User: The target is a sigma-70 family RNA polymerase sigma factor from the Terrabacteria group, possibly just one domain of it.

Target sequence: MNDAEYAQVVVMFEELASLPGGDARCERLRTQLIESCLPLTRHIALRYRGRGQAHEDLVQAASVGLVSAVNRFDLAKGKDFLAFAIPTMMGEVRKHFRDRGWD

Starting minibinder sequence: MTLKEKLNKLAKKALESGNKEEQKKIVDEMLDLVIDYLIEREGEFSYEALEDILYEYAGEPLMKLYKEFYGI

A model of the two together, with the target as the first chain:
Amino acid sequence: MNDAEYAQVVVMFEELASLPGGDARCERLRTQLIESCLPLTRHIALRYRGRGQAHEDLVQAASVGLVSAVNRFDLAKGKDFLAFAIPTMMGEVRKHFRDRGWD
Amino acid sequence: MTLKEKLNKLAKKALESGNKEEQKKIVDEMLDLVIDYLIEREGEFSYEALEDILYEYAGEPLMKLYKEFYGI
Repeated sequence: MNDAEYAQVVVMFEELASLPGGDARCERLRTQLIESCLPLTRHIALRYRGRGQAHEDLVQAASVGLVSAVNRFDLAKGKDFLAFAIPTMMGEVRKHFRDRGWD
Repeated sequence: MTLKEKLNKLAKKALESGNKEEQKKIVDEMLDLVIDYLIEREGEFSYEALEDILYEYAGEPLMKLYKEFYGI
């Protein structure tokens, strides 16, 4: 993700933070955020390639982490979405391996 | 070695490195260790717990470096 793409993600989180809870636009923004960050899931999956799990399964596990990160990230408490999201996605992938064994 | 000892050694190695790519690899290794530790001990990941462990066992200079790589 380049700097311009990440700046757009930050703007979307700022917009999301400005909306009251339950506003219909919140879910649209979360969907847009998830779609914008989908390339990160593939990047995370590649980190764990060749260890006995299918690439698509790793992308799916990382996607669970991405959705969680988008839903839980609080711009007011943390300024750096990637610093929050990357470990969250890695955690889901590593949990996937723990449940099915490494190698 | 304990998690604390592993993180102390990796943090020192990362902070002594003058190579950004080497530093990023070391930071990524530290993330892997803490994530595995948290999943094994608690069954799930907590960002706050990860941040607390890194700050306590690797120190504030390492936390700044981590945020440089992952906090734009």

Model: All structures and binding outcomes here are computer predictions, not measurements.

User: The first design changes the binder's Asp28 to Ser and Ile35 to Met, both in helix 2. The starting binder has no reliable placement on the target, so neither residue has known contacts. Quick check on the prediction: gain, loss, or wash?

Model: A predicted loss. This design also lacks a reliable placement, so there are no contacts to explain the drop. The starting sequence remains the current lead.

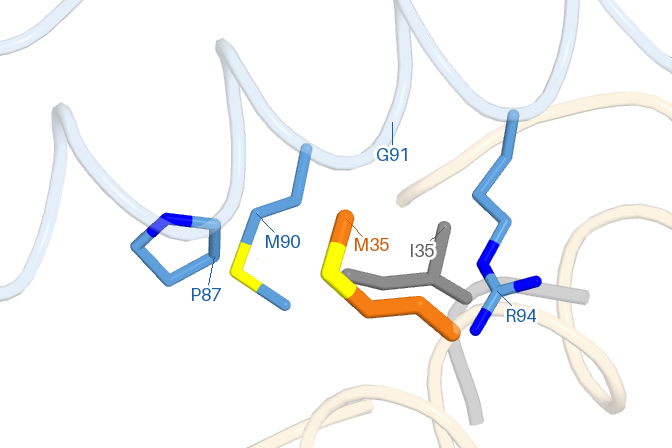
Ile35 to Met near the target's Pro87, Met90, Gly91 and Arg94, with the old side chain gray, the new one orange and target residues blue. The close-ups each come from a single predicted structure, whose polar contacts are dashed; a bond that most other predictions lack is treated as absent in the text.

User: What happens to binding when the binder carries Asp28 to Leu, with Leu50 to Phe in helix 3? Again, the old residues have no known contacts.

Model: Binding probably improves greatly, and a credible complex appears. Leu28 rests against the target's Arg47 and Met90 and has a backbone hydrogen bond to that arginine, while Phe50 lies on the target's Pro87. Leucine suits methionine and the hydrocarbon stem of arginine, and an aromatic face suits a proline ring. Added nonpolar contact may anchor the binder, though neither edit can take the credit alone. This becomes the current lead.

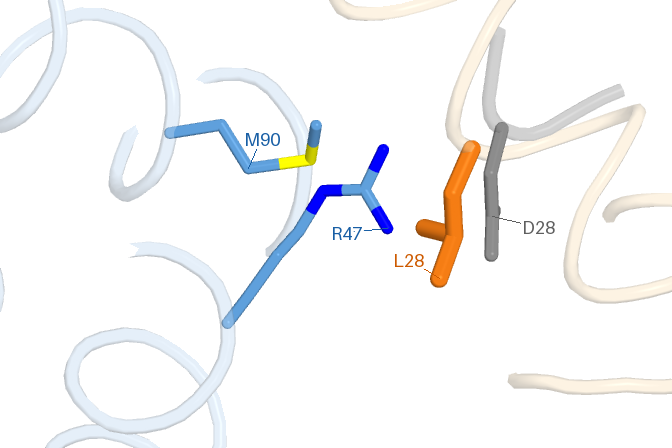
Asp28 to Leu, with the target's Arg47 and Met90.

User: Binder Lys67, in helix 4, only grazes the target's Asp80 and Ala83. Would you label Lys67 to Tyr a gain, a loss, or neutral?

Model: Neutral, by prediction. Tyr67 hydrogen-bonds to the target's Lys79 and leans on Ala83, but contacts at this apparently peripheral position seem to add little. Lys67 stays.

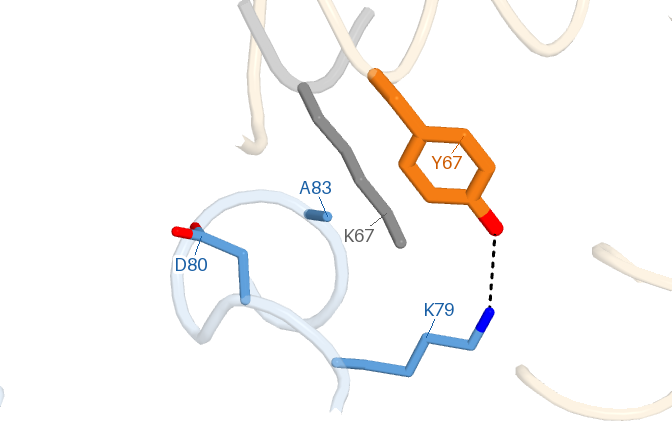
Lys67 to Tyr, with the target's Lys79, Asp80 and Ala83.

User: Binder Ile39, in helix 2, lies against the target's Arg94, Lys95 and Arg98, with a backbone hydrogen bond to Arg98. Is Ile39 to Thr a gain, a loss, or a wash?

Model: A large predicted loss, leaving no dependable binding pose. Those target residues have charged tips but long hydrocarbon stems, which the smaller, more polar threonine probably covers poorly. The current lead keeps Ile39.

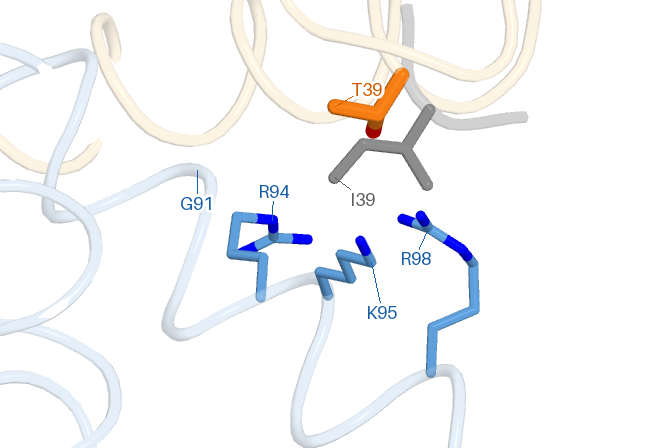
Ile39 to Thr, with the target's Gly91, Arg94, Lys95 and Arg98.

User: Binder Phe50 sits on the target's Pro87. What happens to binding with Phe50 to Gln?

Model: It probably deteriorates sharply, and the binder has no clear placement. A flexible polar amide is likely a poor substitute for a flat ring against proline. Since this edit comes alone, it shows that the current lead depends on Phe50, which stays.

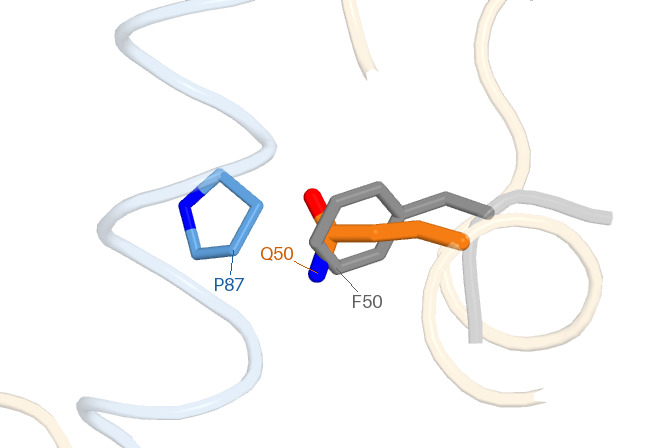
Phe50 to Gln, with the target's Pro87.

User: Binder Ile35 touches the target's Pro87, Met90, Gly91 and Arg94. Binder Tyr66, in helix 4, contacts Ala83 and Pro87 and hydrogen-bonds to the Ala83 backbone. How would you label Ile35 to Glu with Tyr66 to Leu?

Model: A large predicted loss, with no trustworthy pose. Glutamate would put a charge on a mostly nonpolar patch, and leucine has no hydroxyl to offer the target's backbone. Either could be responsible, and neither is kept.

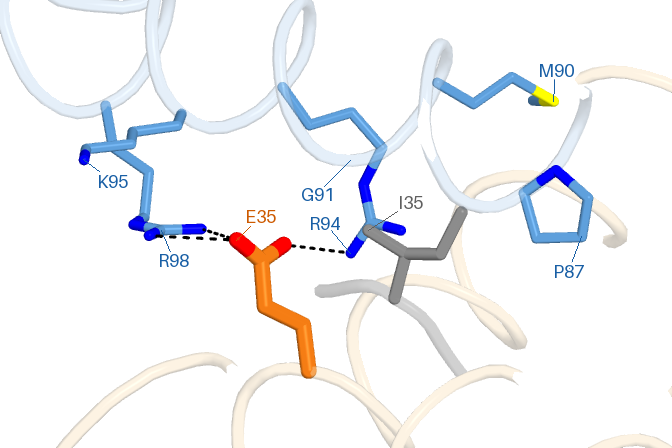
Ile35 to Glu, with the target's Pro87, Met90, Gly91, Arg94, Lys95 and Arg98.

User: Binder Asp32, in helix 2, forms salt bridges with the target's Arg47 and Arg94 and a hydrogen bond with its Tyr48. Phe50 still covers Pro87. Quick check on Asp32 to Lys with Phe50 to Leu: gain, loss, or wash?

Model: A heavy predicted loss, and the placement becomes uncertain. Lysine would bring a positive charge up to the arginines, while leucine takes away the ring over the proline. Both are plausible causes that this design cannot separate. The current lead stands.

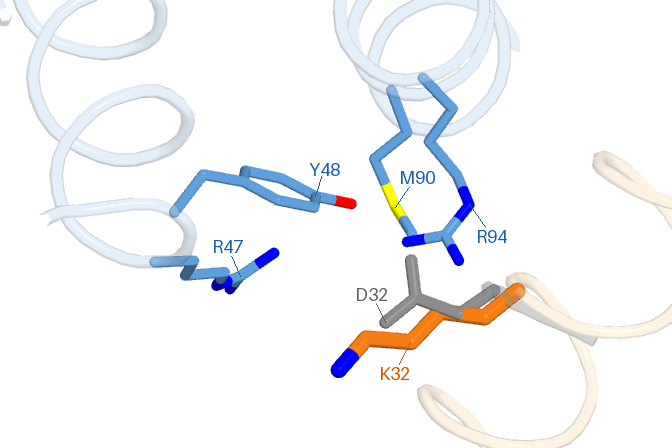
Asp32 to Lys, with the target's Arg47, Tyr48, Met90 and Arg94.

User: Back to binder Ile39, which rests on the target's Arg94, Lys95 and Arg98. What does Ile39 to Asp do to binding?

Model: Binding probably falls steeply, and no convincing pose remains. An acid might look like a match for these basic residues, but the result echoes threonine. The position seems to need nonpolar bulk against their stems more than an opposite charge. Ile39 stays.

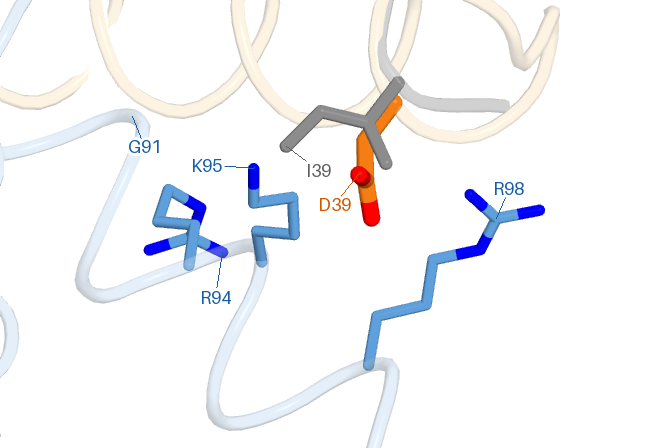
Ile39 to Asp, overlaid on the current lead's pose, with the target's Gly91, Arg94, Lys95 and Arg98.

User: The binder's Tyr47, in helix 3, nestles against the target's Phe84 and Pro87. Label Tyr47 to Glu: gain, loss, or neutral?

Model: A large predicted loss, without a settled pose. Glutamate is charged and probably cannot reproduce tyrosine's fit against these nonpolar rings. The edit is dropped.

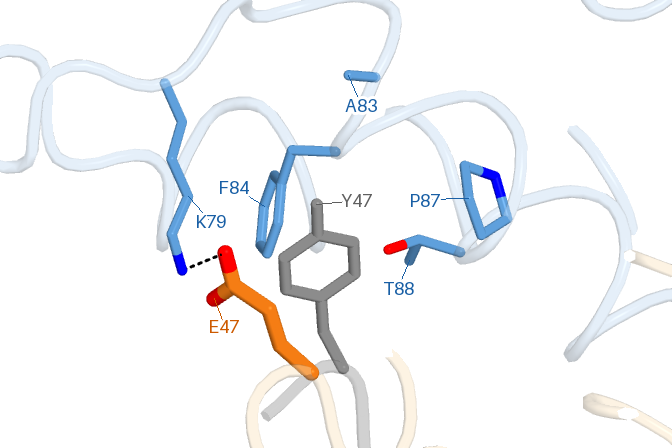
Tyr47 to Glu, with the target's Lys79, Ala83, Phe84, Pro87 and Thr88.

User: Binder Leu31, in helix 2, touches the target's Met90. Is Leu31 to Met a gain, a loss, or a wash?

Model: A predicted gain. Met31 keeps the Met90 contact and also reaches the target's Pro87, although binder Tyr66 loses touch with that proline. The longer, more flexible side chain probably fits this nonpolar surface better. Met31 joins the current lead.

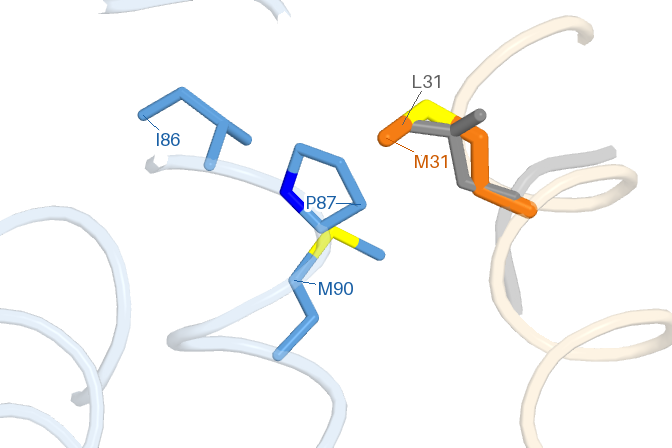
Leu31 to Met, with the target's Ile86, Pro87 and Met90.

User: In this lead, binder Ile39 contacts the target's Arg94 and Lys95, and Tyr66 rests on Ala83 and hydrogen-bonds to its backbone. What happens with Ile39 to Val and Tyr66 to Phe?

Model: Binding probably deteriorates. Val39 keeps those contacts and adds Arg98, but Phe66 lacks the hydrogen bond and only brushes Ala83 and Pro87. Elsewhere, binder Met31 reaches the target's Ile86, binder Gly43 makes a backbone hydrogen bond to Arg98, and binder Glu40 pairs with Arg94 as Asp32 lets go of it. The new contacts apparently do not repay the lost ones, though the blame cannot be assigned to one edit. Neither is kept.

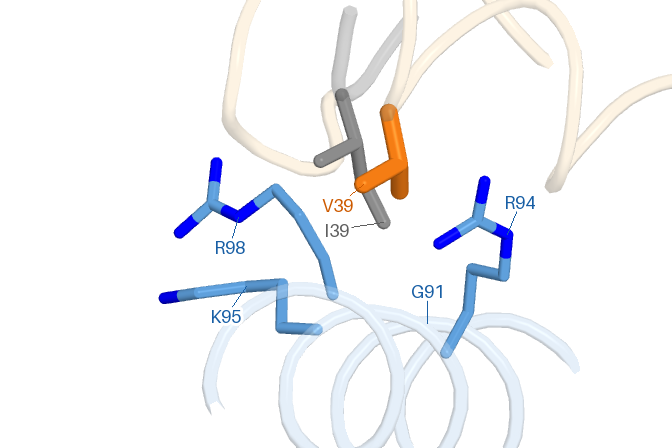
Ile39 to Val, with the target's Gly91, Arg94, Lys95 and Arg98.

User: Binder Leu28 lies on the target's Arg47 and Met90, with a backbone hydrogen bond to the arginine. Binder Tyr70, in helix 4, touches the target's Ile86. How would you label Leu28 to Lys with Tyr70 to Leu?

Model: A large predicted loss, with no reliable placement. Lysine may be repelled by the arginine, and leucine may cover Ile86 less well than a ring does. The two effects are entangled, and the current lead is unchanged.

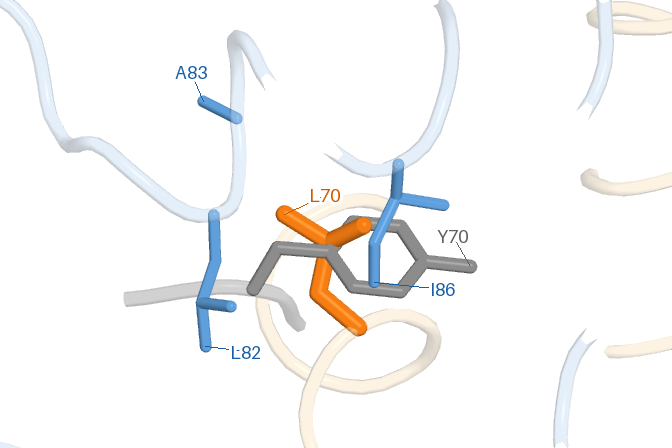
Tyr70 to Leu, with the target's Leu82, Ala83 and Ile86.

User: The binder's Tyr47 now contacts the target's Lys79, Ala83, Phe84 and Pro87. Quick check on Tyr47 to Phe: gain, loss, or wash?

Model: A large predicted loss. Phe47 still touches Ala83, Phe84 and Pro87 but no longer Lys79, and binder Asp32 loses its salt bridge and packing with the target's Arg94. Removing the hydroxyl may shift how the binder sits, but the contacts do not fully explain so steep a drop. Tyr47 stays.

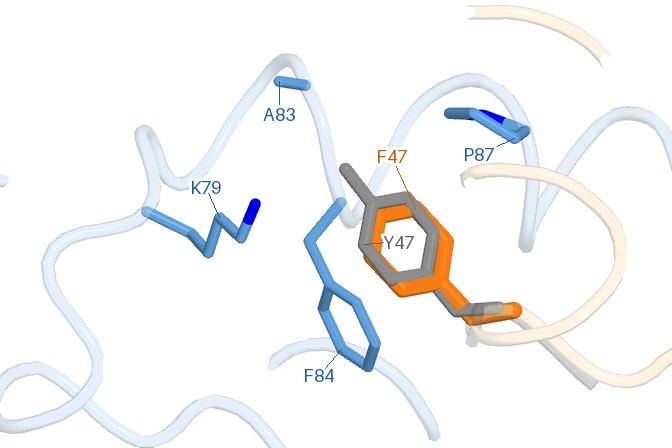
Tyr47 to Phe, with the target's Lys79, Ala83, Phe84 and Pro87.

User: Binder Tyr70 rests on the target's Ile86. What happens to binding with Tyr70 to Phe?

Model: It probably improves. Phe70 holds on to Ile86, adds contact with the target's Ala83, and forms a backbone-to-backbone hydrogen bond with that alanine. Without the hydroxyl, the ring may settle more closely into these nonpolar surroundings. The same swap thus has opposite predicted effects at binder positions 47 and 70. Phe70 enters the current lead.

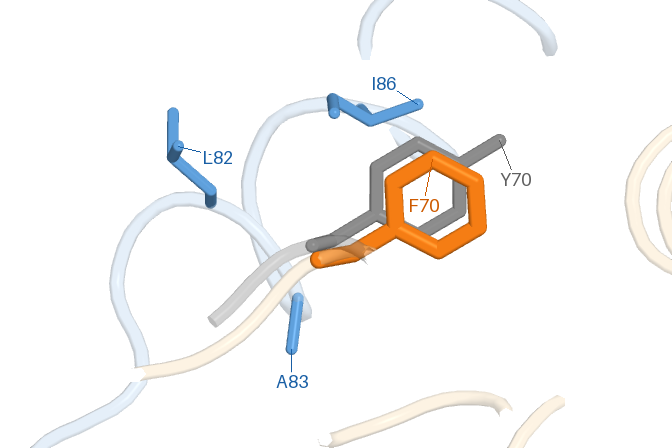
Tyr70 to Phe, with the target's Leu82, Ala83 and Ile86.

User: The binder's Tyr47 lies against the target's Ala83, Phe84 and Pro87, and Tyr66 still touches and hydrogen-bonds to Ala83. Is Tyr47 to Met with Tyr66 to Val a gain, a loss, or neutral?

Model: A large predicted loss. Met47 keeps Phe84 and Pro87 but misses Ala83, and Val66 makes no lasting contact with the target. The backbone hydrogen bonds from binder Phe70 to Ala83 and from binder Ile72 to the target's Asp80 also vanish. Replacing both tyrosines seems to loosen the binder's C-terminal end, so both stay.

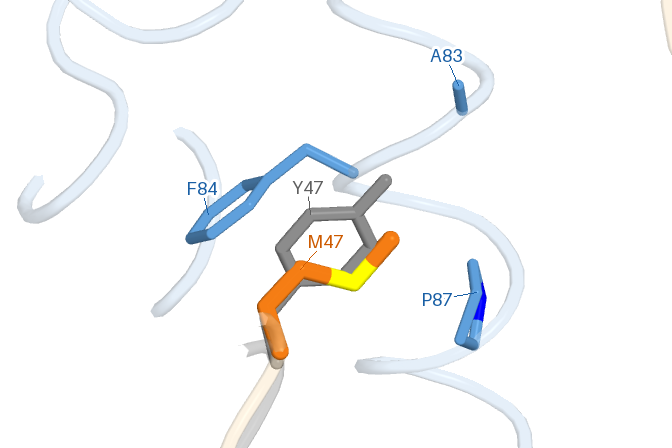
Tyr47 to Met, with the target's Ala83, Phe84 and Pro87.

User: Binder Ile39 currently touches the target's Arg94, Lys95 and Arg98. Ile72, in the binder's tail, touches the target's Tyr6 and has a backbone hydrogen bond to Asp80. Gain, loss, or wash for Ile39 to Leu with Ile72 to Asn?

Model: A predicted gain. Leu39 lies on Arg94 and Lys95, without Arg98, and Asn72 keeps the contacts that isoleucine had. The contacts therefore do not explain the improvement. Leucine preserves nonpolar bulk and favors helices, and asparagine may suit a chain end, but either edit could be responsible. Both go into the current lead.

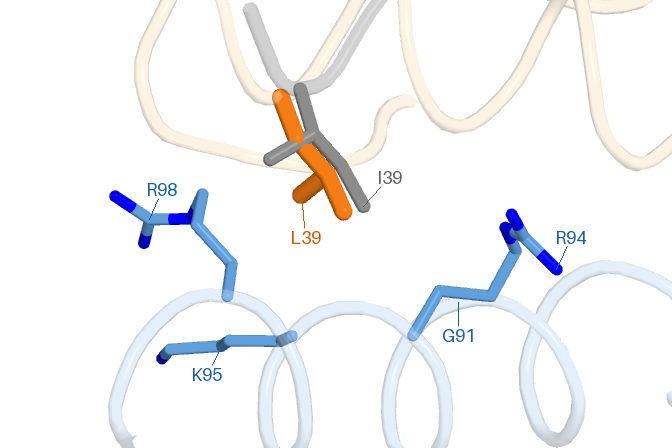
Ile39 to Leu, with the target's Gly91, Arg94, Lys95 and Arg98.

User: Binder Leu39 covers the target's Arg94 and Lys95, and binder Tyr47 covers Ala83, Phe84 and Pro87. What happens with Leu39 to Pro and Tyr47 to Phe?

Model: Binding probably deteriorates badly, and no credible pose is left. Proline likely disrupts helix 2, but Tyr47 to Phe is already costly alone in an earlier design, so proline's share is unclear. Neither is kept.

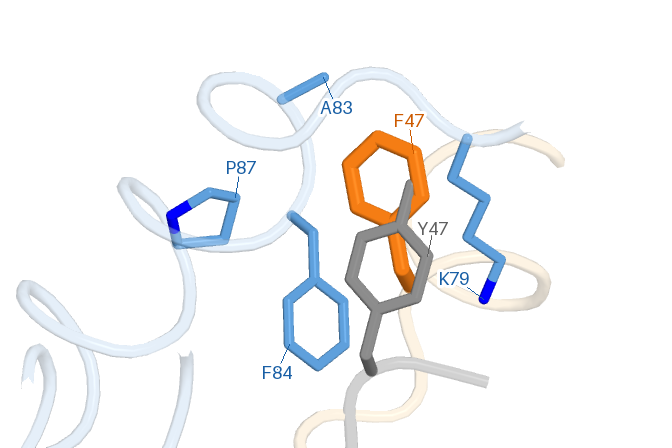
Tyr47 to Phe, with the target's Lys79, Ala83, Phe84 and Pro87.

User: Binder Asp32 forms salt bridges with the target's Arg47 and Arg94 and a hydrogen bond with its Tyr48, while Lys67 just skims Asp80 and Ala83. How would you label Asp32 to Ser with Lys67 to Arg?

Model: A predicted loss. Ser32 touches and hydrogen-bonds to Arg94, but the salt bridges and the Tyr48 bond are gone. Binder Leu28 also loses its backbone hydrogen bond to the target's Arg47, and Arg67 finds no stable partner. The missing negative charge is the likelier cause, although it is not isolated here. The current lead stands.

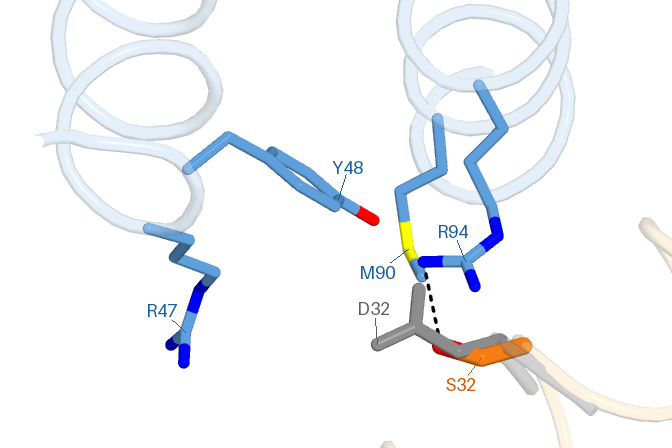
Asp32 to Ser, with the target's Arg47, Tyr48, Met90 and Arg94.

User: Which design is best overall?

Model: The one carrying Asp28 to Leu, Leu31 to Met, Ile39 to Leu, Leu50 to Phe, Tyr70 to Phe and Ile72 to Asn. It is predicted to bind far better than the start, with a confidently modelled interface.

Its sequence is: MTLKEKLNKLAKKALESGNKEEQKKIVLEMMDLVIDYLLEREGEFSYEAFEDILYEYAGEPLMKLYKEFFGN

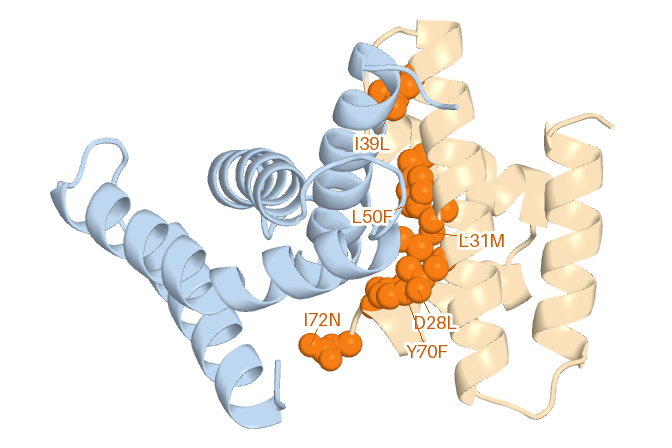
The whole final complex, with the target pale blue, the binder pale orange and side chains that differ from the start as orange spheres.

User: So what does this target want from a binder?

Model: The predictions favor nonpolar coverage of the target helix from Ala83 to Gly91, especially around Pro87 and Met90. The binder supplies this with Leu28, Met31 and Ile35 from helix 2, Phe45 from a loop, Tyr47 and Phe50 from helix 3, and Phe70 from helix 4. Position 47 favors tyrosine specifically, whereas position 70 prefers phenylalanine. Tyr66 hydrogen-bonds to the target's Ala83 backbone, and every design replacing it fares worse, though always alongside another edit.

The target's basic residues call for both charge and nonpolar contact. Binder Asp32 pairs with the target's Arg47 and Arg94, and binder Asp36, which no edit tests, also pairs with Arg94. Position 39 instead favors leucine or isoleucine against the stems of Arg94 and Lys95. Positions 67 and 72 appear more forgiving.

The predictions argue against small polar residues at binder position 39, glutamine at 50, and even a conservative swap to phenylalanine at 47. Less certainly, since the evidence comes from paired edits, they discourage lysine at 28 or 32, an acid at 35, and proline within helix 2.